User: A leucine on a strand of the target, the pilus assembly protein PilZ from Lysobacter, meets my 94-residue minibinder through both its side chain and its backbone. How does the binder sit around it?

Target: MNNAEYRNATRRDIHGSFDVVDTMTGQRIGQLLDLSASGLQVNSLLPLVQDALYQWRFPLPAGAGQATEEIECGVHVLWVDSENPGEYSAGGRFIQISTEARDRIRDWCEGS

Starting binder: MSAEEIAKKMLKMIELWAEYLGDEGYNEIDIAAPLGLYLVFQAPSTEALIEIVEELKKQSKDPELKEFFSTLLEFLKKGKIAKAIEFLRSYIRQ

Predicted complex (target, then binder):
Amino acid sequence: MNNAEYRNATRRDIHGSFDVVDTMTGQRIGQLLDLSASGLQVNSLLPLVQDALYQWRFPLPAGAGQATEEIECGVHVLWVDSENPGEYSAGGRFIQISTEARDRIRDWCEGS
Amino acid sequence: MSAEEIAKKMLKMIELWAEYLGDEGYNEIDIAAPLGLYLVFQAPSTEALIEIVEELKKQSKDPELKEFFSTLLEFLKKGKIAKAIEFLRSYIRQ
Repeated sequence: MNNAEYRNATRRDIHGSFDVVDTMTGQRIGQLLDLSASGLQVNSLLPLVQDALYQWRFPLPAGAGQATEEIECGVHVLWVDSENPGEYSAGGRFIQISTEARDRIRDWCEGS
Repeated sequence: MSAEEIAKKMLKMIELWAEYLGDEGYNEIDIAAPLGLYLVFQAPSTEALIEIVEELKKQSKDPELKEFFSTLLEFLKKGKIAKAIEFLRSYIRQ
């Protein structure tokens, strides 16, 4: 997916708790704020580092009649914002994600 | 996990992700640099960080990647953490 397609990907706000876990450490990072086929935004109690590459896992509810599935991805954090210590938000681009996982995210974002 | 095991896992990730993104012009350093930045901030101590980067240098097969880690390691051993970060960011694509 090229840069123009990343900017045009349908986004969907997250309502509810979608925990994000760092698969290198097993540490819970925080919760998804929104999601698209090209990337995500998260809320974290821990400082995230702009420009760093993370490997994350989070659940994505499947469509009707399907089980909830875990998405594993490589995320390049593009920006970090903090209004207070312990209240961080960050946006990142999927630098690595399977085609199947990207398609499931796209369907989830568009099928609401 | 030991520094040796961490380095082995990270080099495997670097190889696989660079291959995955090869059509977009990414090489192994394009993956190693943002992973290096992750390491600088996630390692529990400068000593632990140095041990991991020593293993990354040692286990790297590609001469350019090995030189990349060698340069990073020099900054870290001299206690020049800000320079190490600047060095890593100089390779990170925007």

Model: That is target Leu53. Binder Trp17, on helix 1, and Pro34 and Leu35, on helix 2, gather around it, and Pro34 shares a backbone hydrogen bond with it. Nearby, binder Tyr38 and Arg89 reach the target's Asp22 and Asp51, respectively. All structures and effects here come from computation, not from experiments.

User: With this design as the baseline, what does Ile31→Phe/Arg89→Asn do? Ile31, on helix 2, grazes target Leu53 and Ile95. Arg89, on helix 5, forms a salt bridge with target Asp51 and a hydrogen bond to the Gln50 backbone.

Model: The pair is predicted to weaken binding greatly, and no reliable bound arrangement emerges. Asparagine lacks arginine's charge and reach, and phenylalanine may crowd the interface, so either could be responsible.

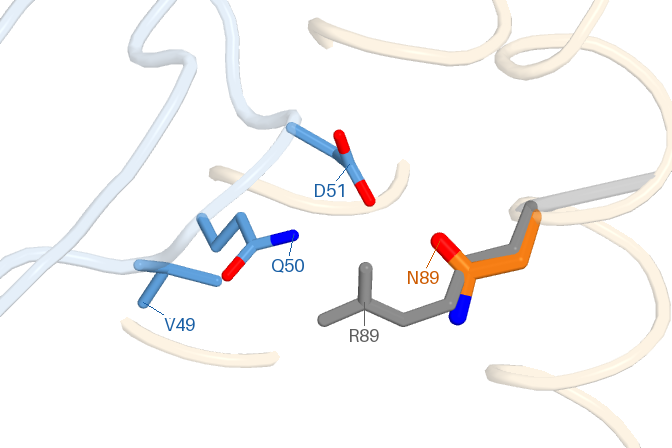
Arg89→Asn is overlaid on the baseline pose near target Gln50 and Asp51, with the old side chain gray, the new one orange and target residues blue. Here and below, any dashes link polar atoms that lie close in one sampled model; only those that persist from model to model count as bonds in the text.

User: What about Leu35→Tyr/Gln94→Glu? Leu35 rests against target Leu53, while Gln94, at the binder's tail, has no lasting contact.

Model: This mutant is predicted to impair binding severely, leaving its placement uncertain. Tyrosine may be too bulky beside target Leu53, though the added charge could also matter.

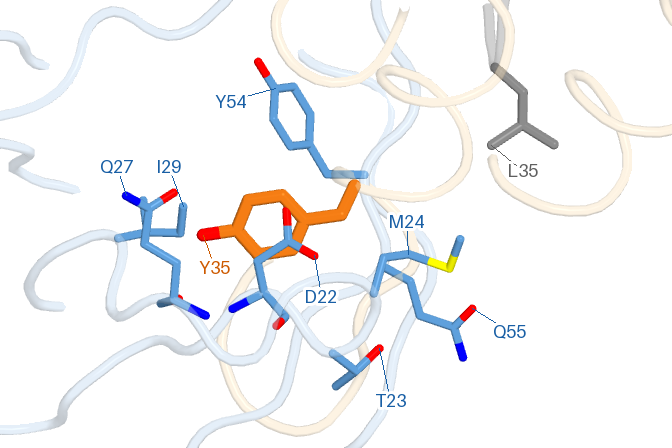
Leu35→Tyr is overlaid on the baseline pose, with target Met24, Tyr54 and Gln55.

User: And Tyr20→His/Leu35→Gln? Tyr20, on helix 1, brushes target Ile95, Gln96 and Ile97, and Leu35 lies on target Leu53.

Model: These mutations are predicted to weaken binding sharply, with no dependable complex to inspect. Polar glutamine is plausibly a poor partner for a leucine, but histidine's share is unknown.

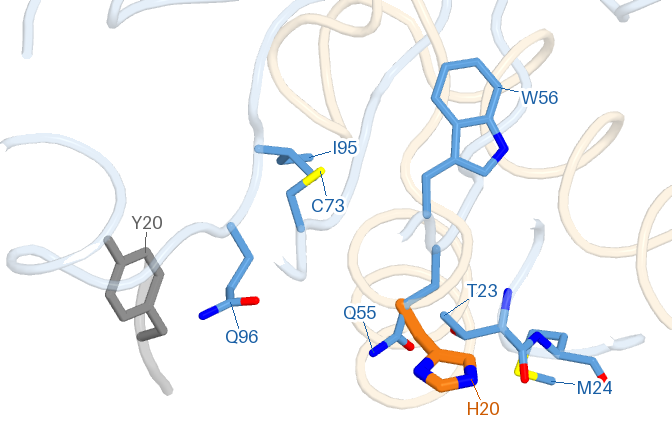
Tyr20→His is superimposed on the baseline pose, with target Gln55, Ile95 and Gln96.

User: Binder Tyr38, on helix 2, hydrogen-bonds to target Asp22 and nestles against Met24 and Tyr54. What happens with Tyr38→Glu/Arg89→Lys, which also changes the partner of target Asp51?

Model: It is predicted to impair binding greatly, and the binder has no clear position. Glutamate could repel target Asp22, while lysine keeps the positive charge but may miss arginine's hydrogen-bond geometry.

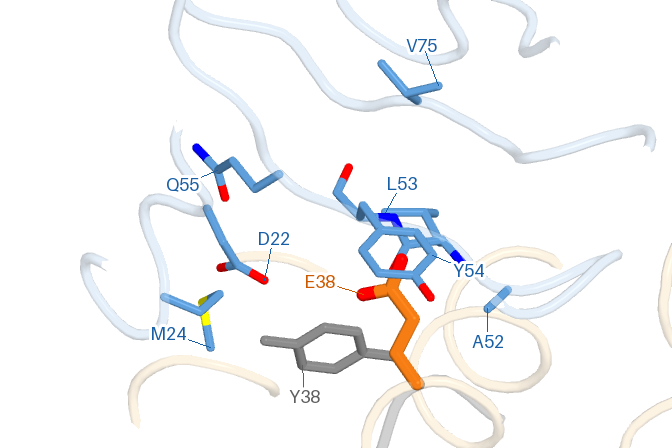
Tyr38→Glu is overlaid on the baseline pose near target Asp22, Met24 and Tyr54.

User: How does Trp17→Tyr/Tyr26→Trp fare? Trp17 lies against target Leu53, Gly74, Ile95 and Gln96. Tyr26, in a binder loop, has no persistent contact.

Model: This pair is predicted to strengthen binding greatly and becomes the baseline. Tyr17 keeps those neighbors and adds a hydrogen bond to target Gln55, while Trp26 skims target His76 and Arg93. A smaller ring with a hydroxyl seems suited to this partly polar patch, although neither mutation can be credited alone.

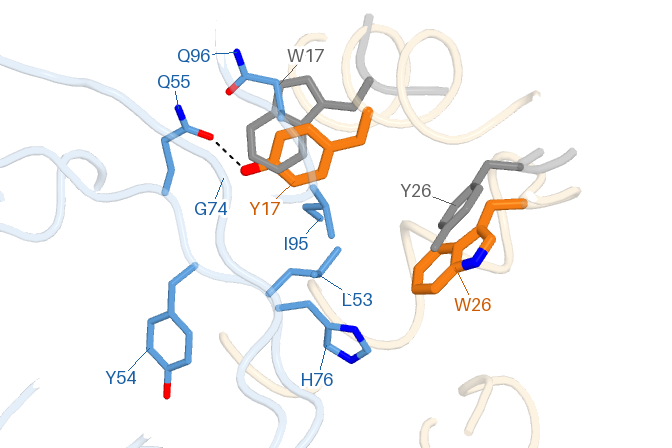
Trp17→Tyr/Tyr26→Trp is shown with target Leu53, Gln55, His76 and Ile95.

User: From there, what about Pro34→Trp/Arg89→Gln? Pro34 touches target Ala52 and Leu53, bonding to the latter's backbone, and Arg89 holds target Gln50 and Asp51.

Model: Together they are predicted to weaken binding severely, and no trustworthy arrangement results. Tryptophan might push the backbones apart, and glutamine cannot form the salt bridge.

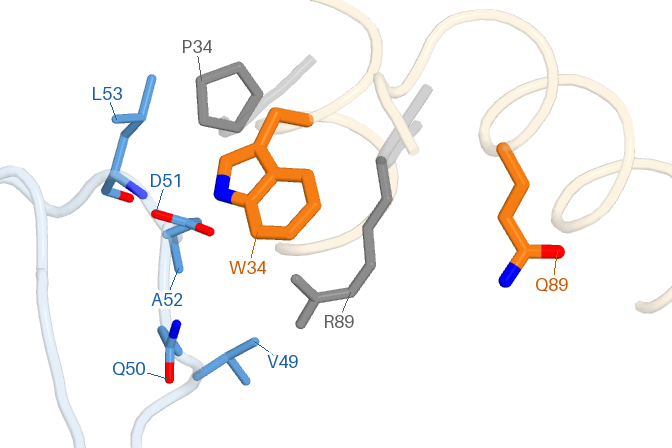
Pro34→Trp/Arg89→Gln appears beside target Val49 through Leu53.

User: And Leu37→Met/Phe41→Lys, on helix 2? Both original residues touch target Val49, and Leu37 also meets target Asp51 and Ala52.

Model: The mutant is predicted to impair binding greatly. Met37 keeps only target Asp51 and Ala52, Lys41 still reaches target Val49, and binder Arg89 loses its hydrogen bond to target Gln50. Lysine probably covers the nonpolar valine less well than phenylalanine, though methionine may contribute too.

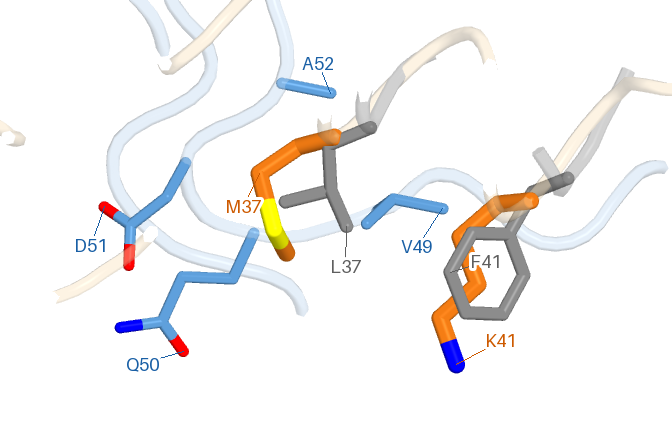
Leu37→Met/Phe41→Lys is shown with target Val49, Gln50, Asp51 and Ala52.

User: What does Leu16→Gln/Leu37→Ile do? Leu16, on helix 1, leans on target Gln96, and Leu37 on target Val49, Asp51 and Ala52.

Model: It is predicted to improve binding, so both mutations join the baseline. Gln16 has no stable contact, and Ile37 keeps target Asp51 and Ala52. Binder Tyr17 now also presses against target Gln55, while Pro34 loses target Ala52. These contacts do not readily explain the gain. Ile37 gives up target Val49 just as Met37 does, so that loss alone is unlikely to explain the previous result.

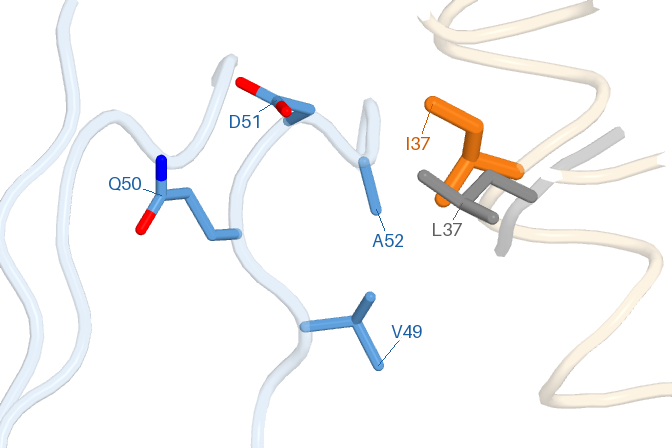
Leu37→Ile is shown with target Val49, Asp51 and Ala52.

User: How about Ile6→Leu/Tyr38→Arg? Ile6, on helix 1, has no regular partner, whereas Tyr38 engages target Asp22, Met24 and Tyr54.

Model: That combination is predicted to weaken binding sharply, without a well-defined complex. Arginine could pair with the aspartate, but may not replace the ring's packing.

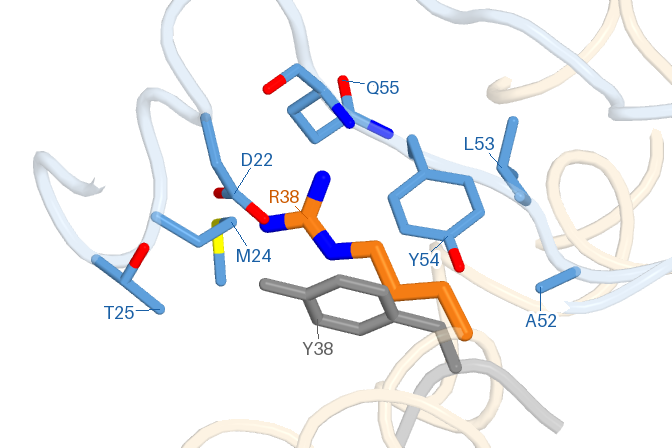
Tyr38→Arg is overlaid on the baseline pose near target Asp22, Met24 and Tyr54.

User: And Met13→Tyr/Tyr38→Arg? Besides the same tyrosine, it replaces a helix 1 methionine that rests on target Gln55.

Model: This too is predicted to impair binding greatly, and its contacts cannot be assigned. The shared arginine is a suspect, although a rigid ring at binder position 13 might also fit poorly.

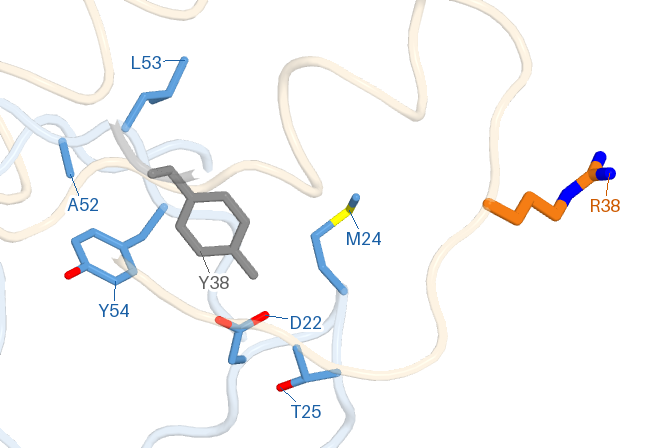
Tyr38→Arg is superimposed on the baseline pose, with target Asp22, Thr25 and Tyr54.

User: What of Leu21→Met/Tyr38→Arg? Leu21, on helix 1, contacts target Ile95, and Tyr38 has its usual partners.

Model: Again the pair is predicted to weaken binding severely, with placement unresolved. Losing the tyrosine is the common thread, so little can be inferred about methionine.

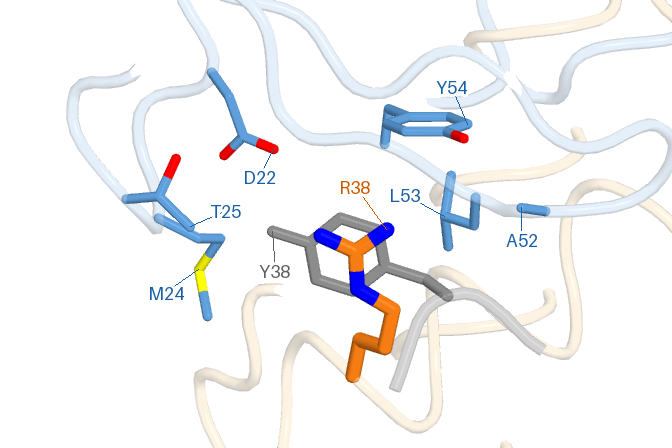
Tyr38→Arg is placed on the baseline pose beside target Asp22, Met24 and Leu53.

User: What happens with Ile6→Leu/Ile31→Val? Ile6 has no lasting contact, and Ile31 only grazes target Leu53 and Ile95.

Model: Binding is predicted to stay about the same, and the baseline stands. Leu6 brushes target Met24, Val31 brushes target Leu53, and binder Tyr38 loses its Met24 contact. These peripheral positions seem to accept conservative changes, which points to arginine as the problem in Ile6→Leu/Tyr38→Arg.

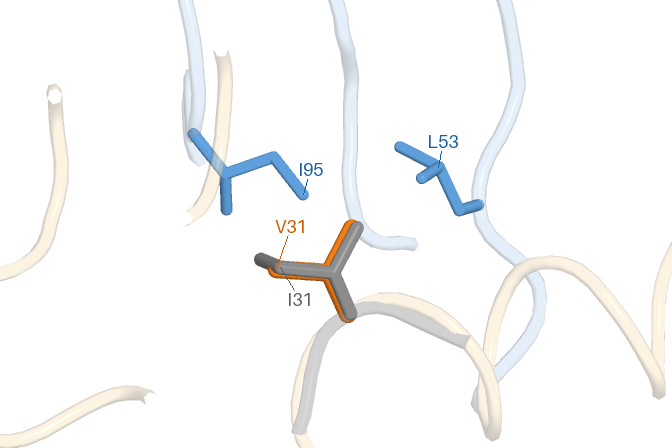
Ile31→Val is shown with target Leu53 and Ile95.

User: And Glu24→Gln/Phe41→Trp? In the baseline, Glu24 on helix 1 forms a salt bridge with target Arg93 and lies against target Met1, hydrogen-bonding to its backbone. Phe41 covers target Val49.

Model: This mutant is predicted to impair binding. Gln24 retains only a faint touch on target Met1, Trp41 still covers the valine, and binder Tyr17 no longer presses against target Gln55. The lost charge pair is a plausible cause, but the larger ring may share the blame.

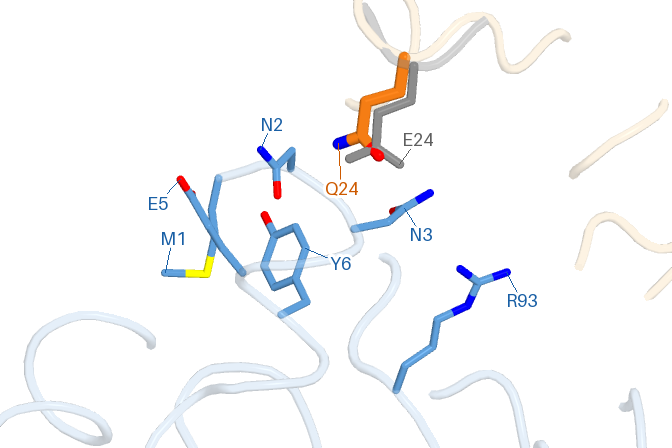
Glu24→Gln appears with target Met1, Asn2 and Arg93.

User: How does Tyr17→Phe/Tyr38→Arg fare? Both tyrosines combine packing with a hydrogen bond, to target Gln55 and Asp22 respectively.

Model: It is predicted to weaken binding greatly and yields no reliable complex. Phenylalanine lacks the hydroxyl, but other Arg38 mutants fare as poorly, so that group's value remains unclear.

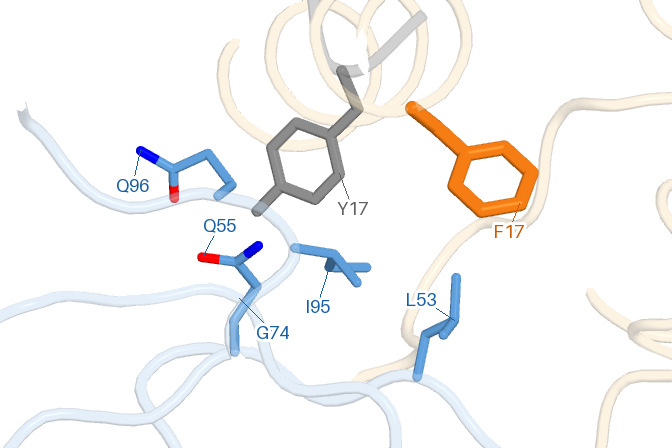
Tyr17→Phe is shown with target Leu53, Gln55 and Ile95.

User: What about Tyr38→Arg/Gln42→Glu? Gln42 lightly touches target Thr25, one helical turn from where Tyr38 meets target Asp22, Met24 and Tyr54.

Model: The pair is predicted to impair binding, though less than the other Arg38 mutants. Arg38 forms a salt bridge with target Asp22 and touches Tyr54, but not Met24. Binder Glu42 grazes target Tyr54, Pro34 regains target Ala52, and Tyr20 loses a hydrogen bond that the baseline makes to target Arg102. Glutamate may help position the arginine, yet the salt bridge apparently does not make up for the tyrosine.

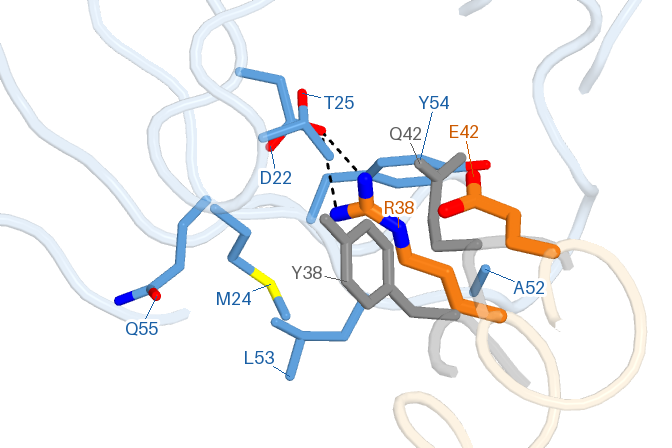
Tyr38→Arg/Gln42→Glu is shown with target Asp22, Met24, Thr25 and Tyr54.

User: And Leu21→Lys/Leu35→Lys? These leucines sit against target Ile95 and Leu53, respectively.

Model: The lysines are predicted to weaken binding severely, leaving no settled arrangement. Burying charges against nonpolar side chains is probably costly, at either position or both.

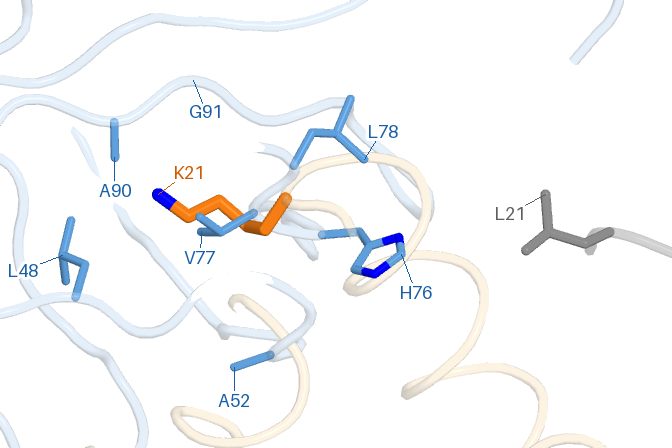
Leu21→Lys is overlaid on the baseline pose, with target His76, Val77 and Leu78.

User: What does Tyr20→Ala/Ser90→Ala do? Tyr20 now lies against target Ile95 and Gln96 and hydrogen-bonds to target Arg102 and the Ile97 backbone. Ser90, on helix 5, has no consistent contact.

Model: It is predicted to leave binding essentially unchanged, so the baseline stays. Neither alanine keeps hold of the target. Tyr20 therefore seems less important than its contacts suggest, unless Ala90 compensates in a way they do not reveal.

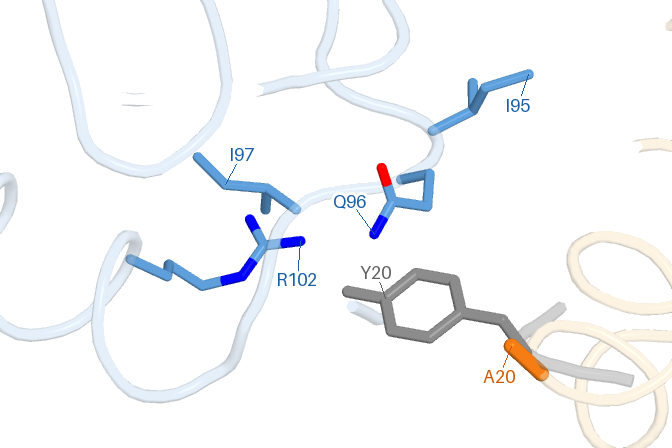
Tyr20→Ala is shown with target Ile95, Gln96, Ile97 and Arg102.

User: Which design comes out best overall?

Model: The one carrying Leu16→Gln/Trp17→Tyr/Tyr26→Trp/Leu37→Ile, a combination that is predicted to improve binding greatly over the start, with a confidently modelled interface.

Its sequence: MSAEEIAKKMLKMIEQYAEYLGDEGWNEIDIAAPLGIYLVFQAPSTEALIEIVEELKKQSKDPELKEFFSTLLEFLKKGKIAKAIEFLRSYIRQ

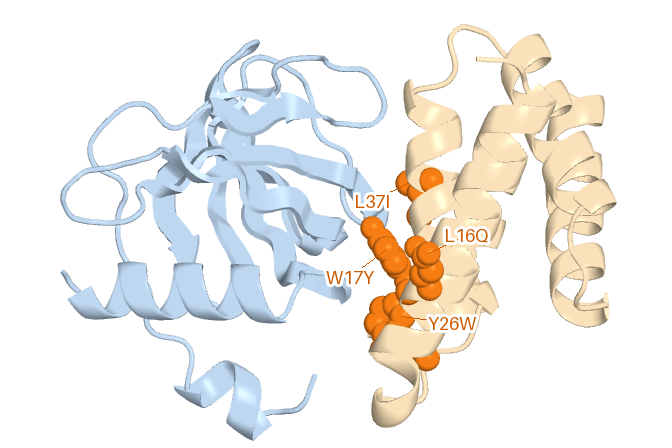
The final complex is shown with the target pale blue, the binder pale orange and side chains that differ from the start as orange spheres.

User: So what does PilZ want from a binder?

Model: The predictions favor nonpolar cover for target Leu53 and Ile95, bordered by matched polar contacts. Because the mutations come in pairs, individual roles are inferences.

At the center, they favor binder Leu21 and Leu35, Pro34 with its backbone bond to target Leu53, and an aromatic residue at 17, where tyrosine also bonds to target Gln55. Around these, they favor binder Tyr38 against target Asp22 and Tyr54, Arg89 against target Gln50 and Asp51, and Glu24 against target Arg93. Binder Ile37 and Phe41 supply nonpolar packing along target Val49 to Ala52. Binder positions 6, 20, 31 and 90 appear to tolerate some similar or smaller side chains.

The predictions disfavor mutants that put charge at binder positions 21, 35 or 41, a polar residue at 35, or large rings at 31, 34 or 35. They also disfavor those that neutralize Glu24 or replace Tyr38 or Arg89, even when the replacement's charge complements the target.